The target is a helix-turn-helix transcriptional regulator from Sphingomonadaceae.

Target sequence: MAGRARQLIARNVRALREARRMTQEDLAGEAEVDRSYISEIENAHFSVSADLVEKLADVFGVEIYEMFHPDTAENAKHASLG

Starting minibinder: MSERERMAERFRESFPAILRSLAEEGLDPEDFKEAARLASRAAEELISGEISIEEFRRRVREILELIEREEREARAR

Predicted complex (target, then binder):
Amino acid sequence: MAGRARQLIARNVRALREARRMTQEDLAGEAEVDRSYISEIENAHFSVSADLVEKLADVFGVEIYEMFHPDTAENAKHASLG
Amino acid sequence: MSERERMAERFRESFPAILRSLAEEGLDPEDFKEAARLASRAAEELISGEISIEEFRRRVREILELIEREEREARAR
């Protein structure tokens, strides 16, 4: 069981995806993974490998470290309203 | 503030969040000292111009991989 690291990444992935108006299926297609992986990540059900974090960061167009920055989810929500 | 400085500061803010999350899972922060040292050095070298932005990105990926290894080793004890 992974703890808060899964929750932080989960929140950031959801916020970045929603800010870009992508469905989980859209994101899965862009990242070339099954939609079930995206769903499990967003529900904080398992740890995310460095390789998958990099793929997601590339799809979102952010630096890898943004995927676990404590402010990313909030920044993404506010930026999407603009 | 330069792009290098902004990147270094964002990374410096991200890295402690990773360690805090691992500590909340019961892992000893002492098991991640090498990753922490490399993270501090990478940020310093980016700001000083000693490494390029592209090299910094490679260093960040390497640090994440090291954290994964250190986590796996810590959990195996």

All structures and outcomes here are computed predictions, not measurements, and real binding may differ.

## Trial 1: L64F

Problem: What happens when L64F puts an aromatic ring on the binder's third helix?

Solution: Predicted affinity falls, so the starting design remains the incumbent, the best so far. Like leucine, phenylalanine rests against target I64 and F68, while the binder's first helix loses contacts with target G3, R4 and H69. The extra bulk may unsettle the fit without finding new partners.

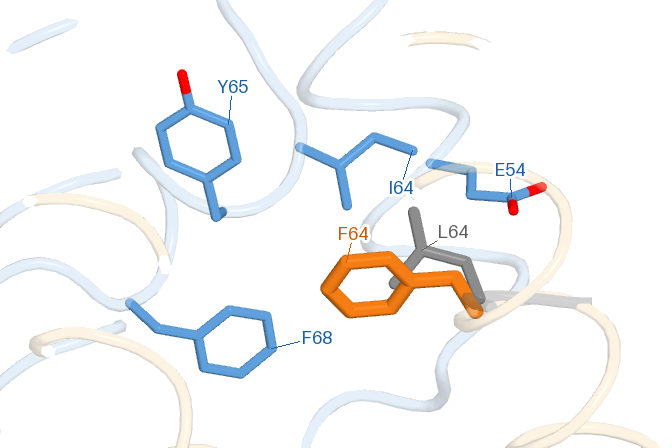
L64F near target I64 and F68, with the old binder overlaid on the new pose, the old side chain gray, the new one orange and target residues blue. Only one of the repeated predictions is pictured each time, with dashes for its possible hydrogen bonds; the text goes by what most predictions agree on, which may be fewer bonds.

## Trial 2: E24D

Problem: E24D shortens an acidic side chain on the binder's first helix. Does length matter?

Solution: The substitution is predicted to be tolerated, but is not kept. Either acid lies against target R4 and forms a salt bridge with it, suggesting that this pairing allows some variation in reach.

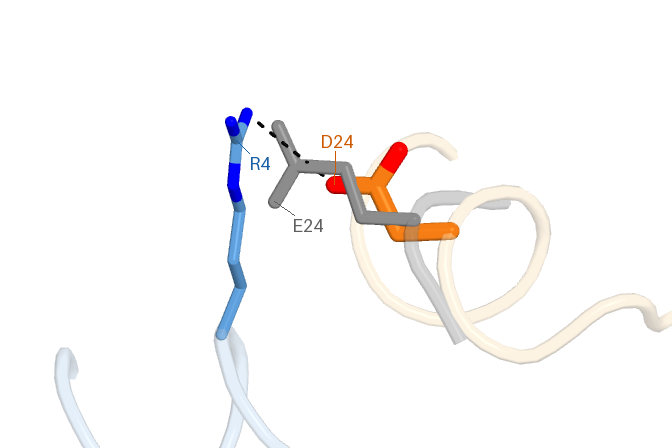
E24D beside target R4.

## Trial 3: R57L

Problem: How does the binder fare when R57L swaps a third-helix charge for a hydrophobic group?

Solution: It is less likely to bind, by the model. Leucine touches target E63 and Y65, but this apparently cannot make up for arginine's salt bridge to that glutamate.

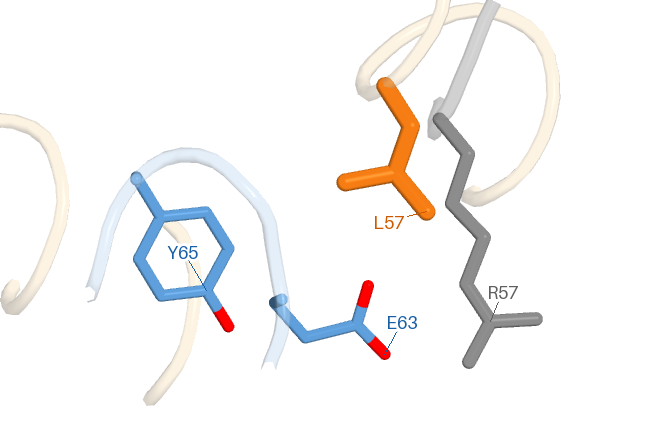
R57L with target E63 and Y65.

## Trial 4: M7I

Problem: M7I exchanges one hydrophobic residue for another on the binder's first helix. What follows?

Solution: Predicted affinity falls sharply. Methionine reaches target E63 and Y65, whereas isoleucine meets only the tyrosine, and binder E25 loses its packing against target G3. A long, flexible chain may fit here better than a short, branched one.

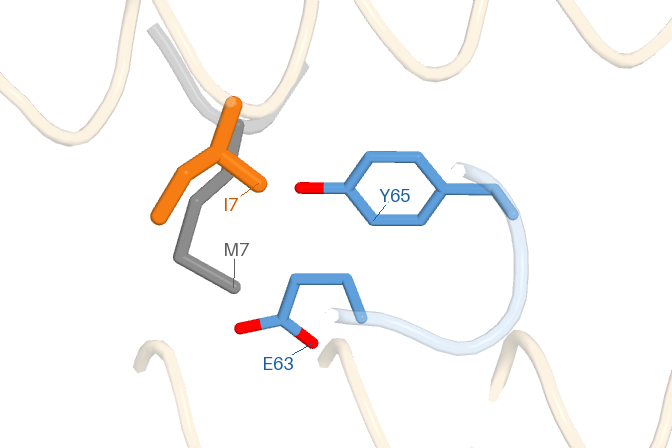
M7I with target E63 and Y65.

## Trial 5: S14A+L22F+E25D

Problem: On the binder's first helix, S14A+L22F+E25D removes a hydroxyl, adds a ring and shortens an acid. What is the net effect?

Solution: Predicted affinity rises, and this variant becomes the incumbent. Binder F22 lies against target R4 and A5, where leucine had no steady partner. Binder A14 touches only target Y65, giving up serine's hydrogen bond to its backbone, and binder D25 meets target R4 in place of A2 and G3.

The pose shifts too, bringing binder A17 and I18 against target H69. The added packing may explain the gain, but no single substitution can be credited.

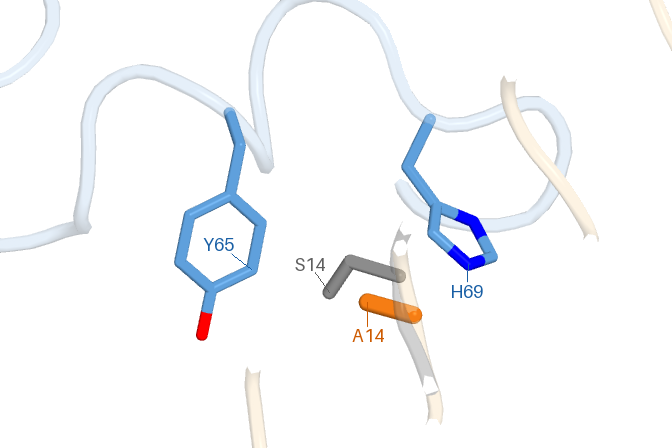
S14A near target Y65 and H69, with the old binder overlaid on the new pose.

## Trial 6: R10Y+F22Y+R61Y

Problem: What comes of placing tyrosines on the binder's first and third helices with R10Y+F22Y+R61Y?

Solution: This is a much poorer predicted binder. Binder R10 loses its salt bridge to target E66, and binder R61 its bridges to target D51 and E54. Their replacements merely touch target Y65 and A50, respectively, while binder Y22 keeps target R4 but loses A5. The missing charge pairs are a plausible cause, though the effects are entangled.

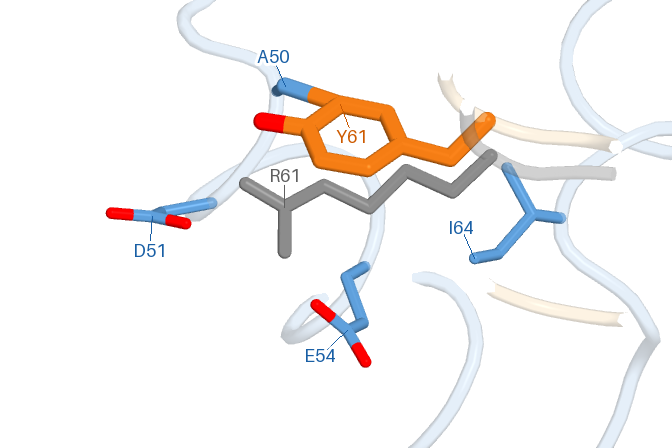
R61Y among target A50, D51, E54 and I64.

## Trial 7: M7I+E65R+E68V

Problem: M7I+E65R+E68V changes the binder's first-helix methionine and replaces two third-helix acids. Which way does the prediction move?

Solution: Predicted affinity decreases. Binder R65 loses glutamate's contact with target A50, while binder V68 keeps target F68 and adds A5. Position 7 only grazes target E63 with either residue. Nearby, binder E71 loses hydrogen bonds to the backbone of target R4 and A5, which may contribute.

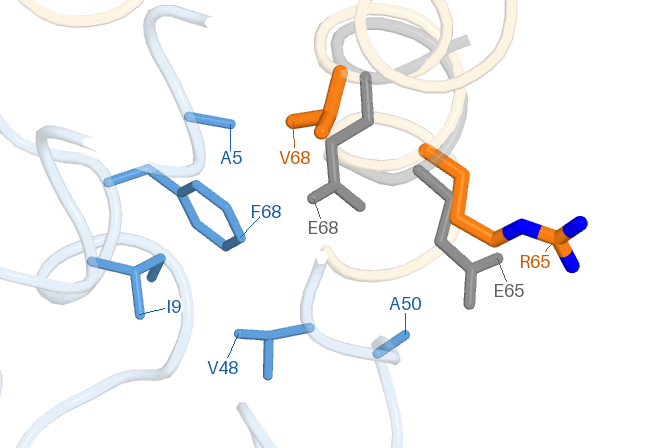
E68V and E65R near target A5, A50 and F68.

## Trial 8: R10V+I18F+F22R

Problem: R10V+I18F+F22R redistributes charge and bulk along the binder's first helix. How does the design respond?

Solution: It is far less likely to bind, by the model. Binder V10 touches target Y65 but cannot replace the salt bridge to E66. In a shifted pose, binder F18 keeps target F68 and trades Y65 and H69 for A5, while binder R22 loses target R4. Both the lost charge pair and the rearranged packing could be responsible.

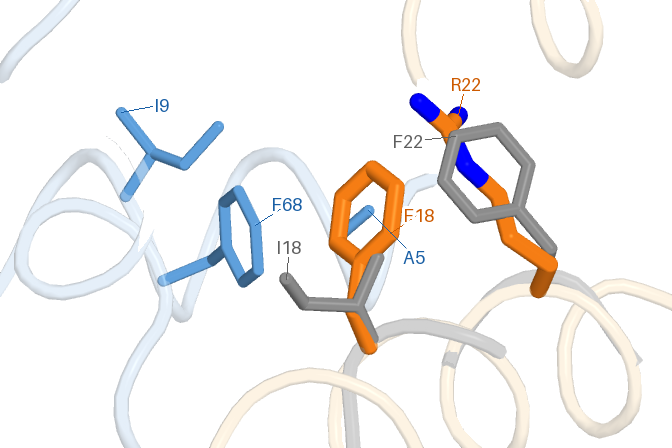
I18F and F22R near target A5, I9 and F68, with the old binder overlaid on the new pose.

## Trial 9: S21K+D25W+R61V

Problem: What if S21K+D25W+R61V enlarges two side chains on the binder's first helix and shrinks one on its third?

Solution: The combination is predicted to be damaging. Binder K21 still touches target P70, and binder W25 reaches target L8 as well as R4. Binder V61 sits against target A50, V53 and I64 but forfeits the salt bridges to D51 and E54. Binder R57 switches from target E63 to E54 and D58, apparently without making up the loss.

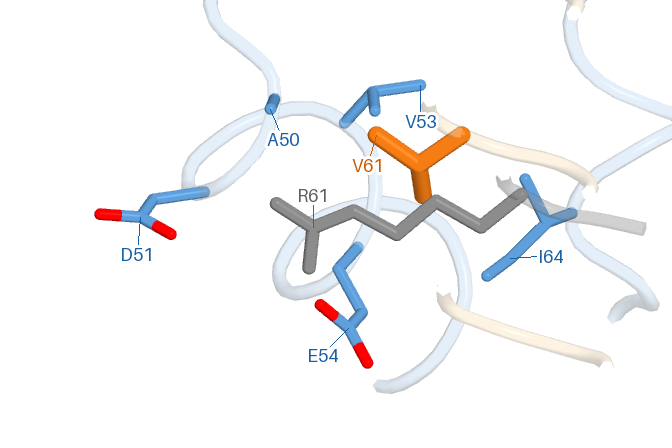
R61V among target A50, D51, V53, E54 and I64.

## Trial 10: R61Y

Problem: What does R61Y, on the binder's third helix, do alone?

Solution: Predicted affinity decreases steeply. Arginine pairs its charged tip with target D51 and E54 and also lies along A50 and I64. Tyrosine retains only the contact with target A50. The site seems to suit a side chain offering both positive charge and a long nonpolar stem.

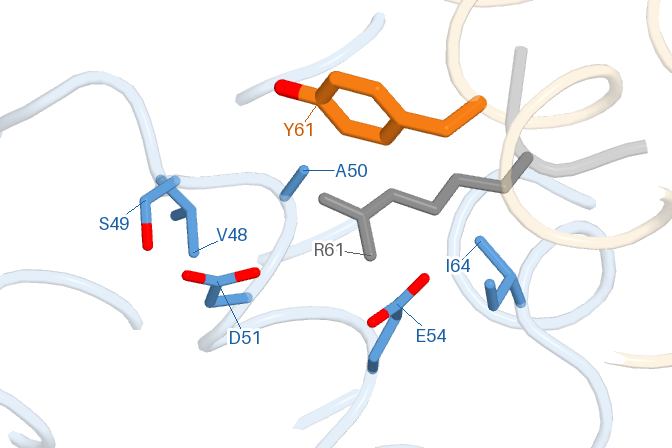
R61Y with target A50, D51, E54 and I64.

## Trial 11: L64Y

Problem: L64Y gives the binder's third helix a ring bearing a hydroxyl. How does it compare with leucine?

Solution: Predicted affinity increases, and L64Y joins the incumbent. Leucine touches target I64, Y65 and F68. Tyrosine keeps target F68, reaches I9, V48, A50 and V53, and hydrogen-bonds to the V48 backbone. The pose shifts, and binder R10 regains its hydrogen bond to target H69.

The hydroxyl may anchor the ring in a way phenylalanine cannot, although trial 1 uses a different incumbent, so the comparison is imperfect.

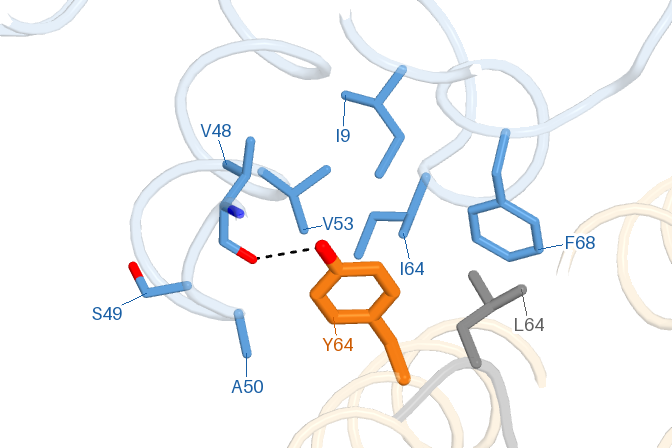
L64Y among target I9, V48, A50, V53 and F68.

## Trial 12: A14L+I18L+F56L

Problem: How do leucines on the binder's first and third helices perform in A14L+I18L+F56L?

Solution: They make a poorer predicted binder. Binder L14 loses alanine's contact with target Y65, and binder L56 only brushes that tyrosine, against which phenylalanine rested. Binder L18 trades target A5 for P70, and binder E13 loses its hydrogen bond to target H69. Looser packing around target Y65 is one possible explanation.

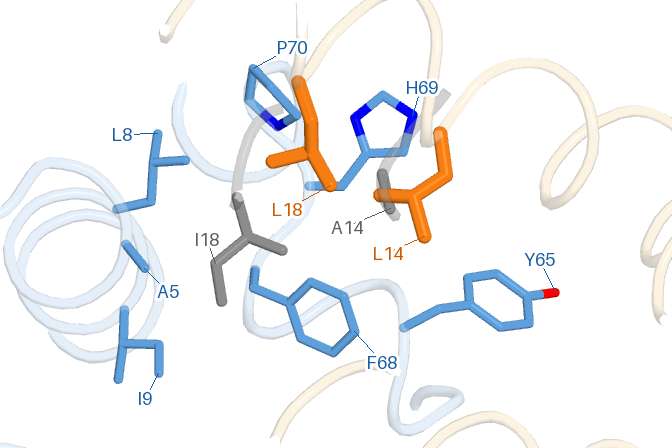
A14L and I18L near target A5, Y65, F68, H69 and P70.

## Trial 13: R10Y

Problem: What is the effect of R10Y alone, on the binder's first helix?

Solution: It is predicted to be severely damaging. Tyrosine lies against target Y65, E66 and H69, but arginine's salt bridge to E66 and hydrogen bond to H69 are gone. Covering the same surface appears to be no substitute for these polar bonds.

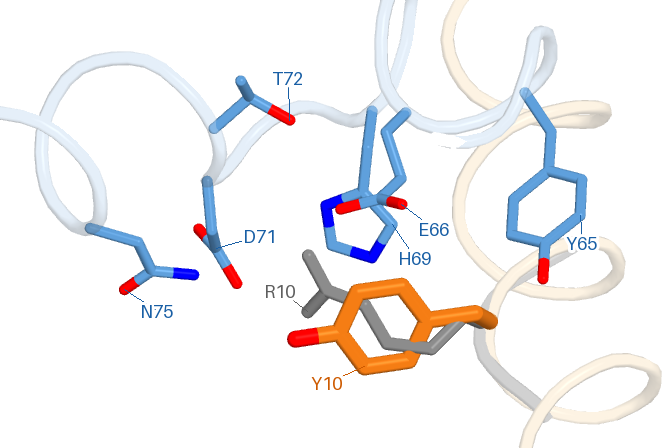
R10Y beside target Y65, E66 and H69.

## Trial 14: E65Y

Problem: E65Y turns an acid on the binder's third helix into an aromatic residue. What results?

Solution: Predicted affinity falls. The new tyrosine keeps glutamate's contact with target A50 and adds hydrogen bonds to D51 and E54, so the local contacts do not explain the result. Losses farther away may matter, including binder F22 parting from target A5 and binder A17 from target P70.

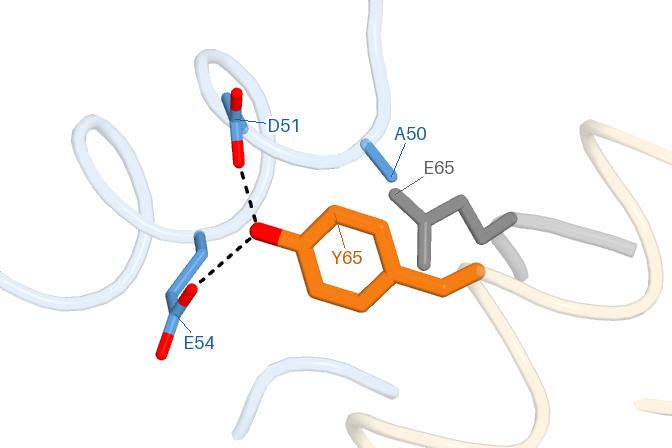
E65Y with target A50, D51 and E54.

## Trial 15: A14S+Y64R+E68A

Problem: A14S+Y64R+E68A restores the binder's first-helix serine and makes its third helix more positive. What does the model expect?

Solution: The variant is a far poorer predicted binder. The model cannot place it reliably, so its contacts are unknown. In the incumbent, binder A14 nestles against target Y65, F68 and H69, while binder Y64 and E68 hydrogen-bond to the backbone of target V48 and A50, respectively. Removing both anchors may be too much.

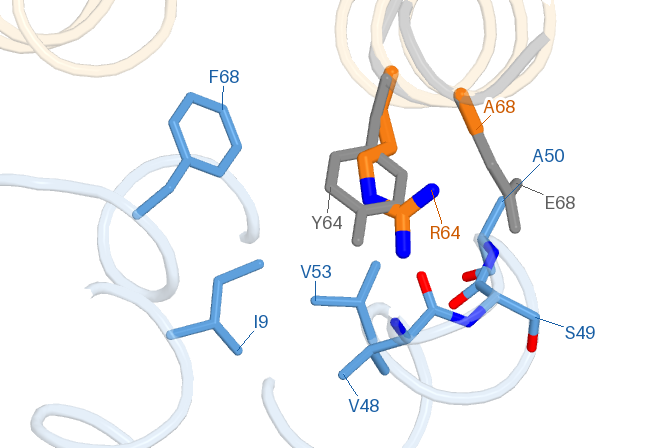
Y64R and E68A near target V48, S49 and A50, with the variant overlaid on the incumbent's pose.

## Trial 16: E45L

Problem: What happens when E45L replaces an acid with leucine on the binder's second helix?

Solution: Predicted affinity is essentially unchanged, and the incumbent stays. Neither residue makes lasting contact with the target, which probably explains the indifference.

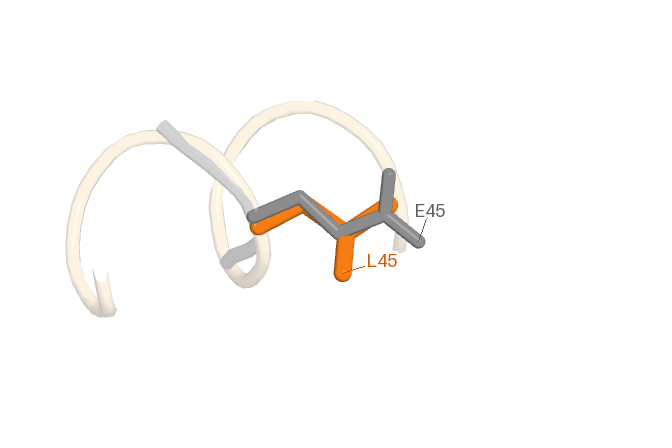
E45L, with no target residue close enough to draw.

## Trial 17: E24R

Problem: E24R reverses a charge on the binder's first helix. How does that play out?

Solution: The design is less likely to bind, by the model. Arginine touches target R4, but puts like charges together where there was a salt bridge. With aspartate tolerated in trial 2, charge seems to matter more here than exact length.

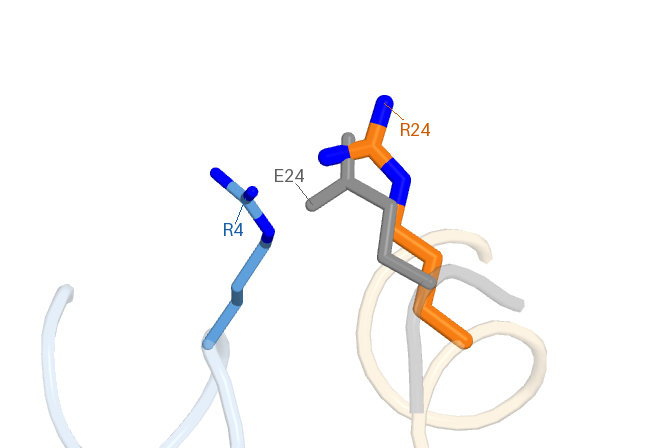
E24R beside target R4.

## Trial 18: Y64R

Problem: How does Y64R, on the binder's third helix, fare by itself?

Solution: Predicted affinity decreases. Arginine touches target A50, I64 and F68, but loses I9, V48 and V53 along with the backbone hydrogen bond. A charge probably suits this mostly hydrophobic patch poorly. The drop is smaller than in trial 15, suggesting that A14S, E68A or both add to the damage there.

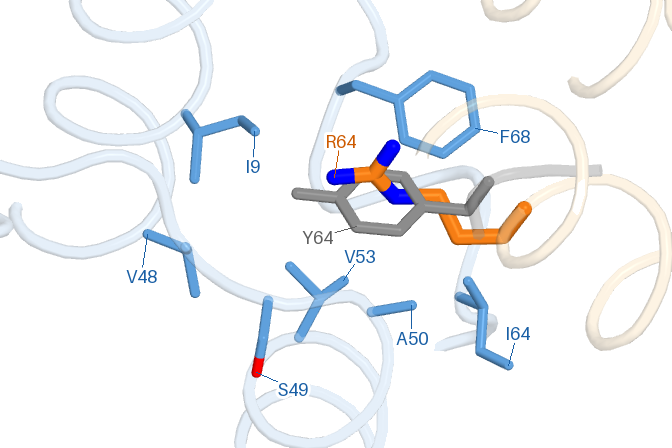
Y64R among target I9, V48, A50, V53, I64 and F68.

## What the predictions favor

The best design carries S14A+L22F+E25D+L64Y. It is a far better predicted binder than the start, and its interface is modelled with confidence.

Final sequence: MSERERMAERFREAFPAILRSFAEDGLDPEDFKEAARLASRAAEELISGEISIEEFRRRVREIYELIEREEREARAR

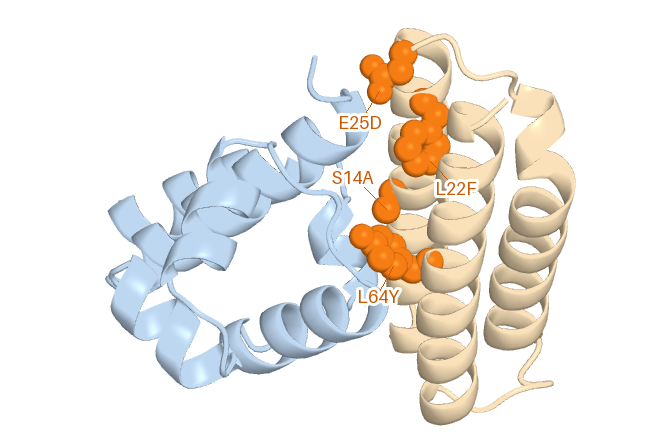
The final complex, with the target pale blue, the binder pale orange and the side chains of S14A+L22F+E25D+L64Y as orange spheres.

The predictions favor a binder whose first and third helices combine hydrophobic packing with matched charges. Binder position 64 does best with tyrosine, which meets target I9, V53 and F68 and hydrogen-bonds to the V48 backbone. Binder A14, I18, F22 and F56 cover target A5, Y65 and F68, though their separate contributions are untested. Methionine is preferred to isoleucine at binder position 7, at least in the starting design.

Around this packing, the model favors binder arginines at 10, facing target E66, at 61, facing D51 and E54, and at 57, facing E63. Binder position 24 suits an acid opposite target R4.

The predictions argue against trading those salt bridges for packing alone, especially at binder positions 10 and 61. They also disfavor arginine at 24 or 64, phenylalanine at 64 and tyrosine at 65, where new local bonds come with lost contacts elsewhere.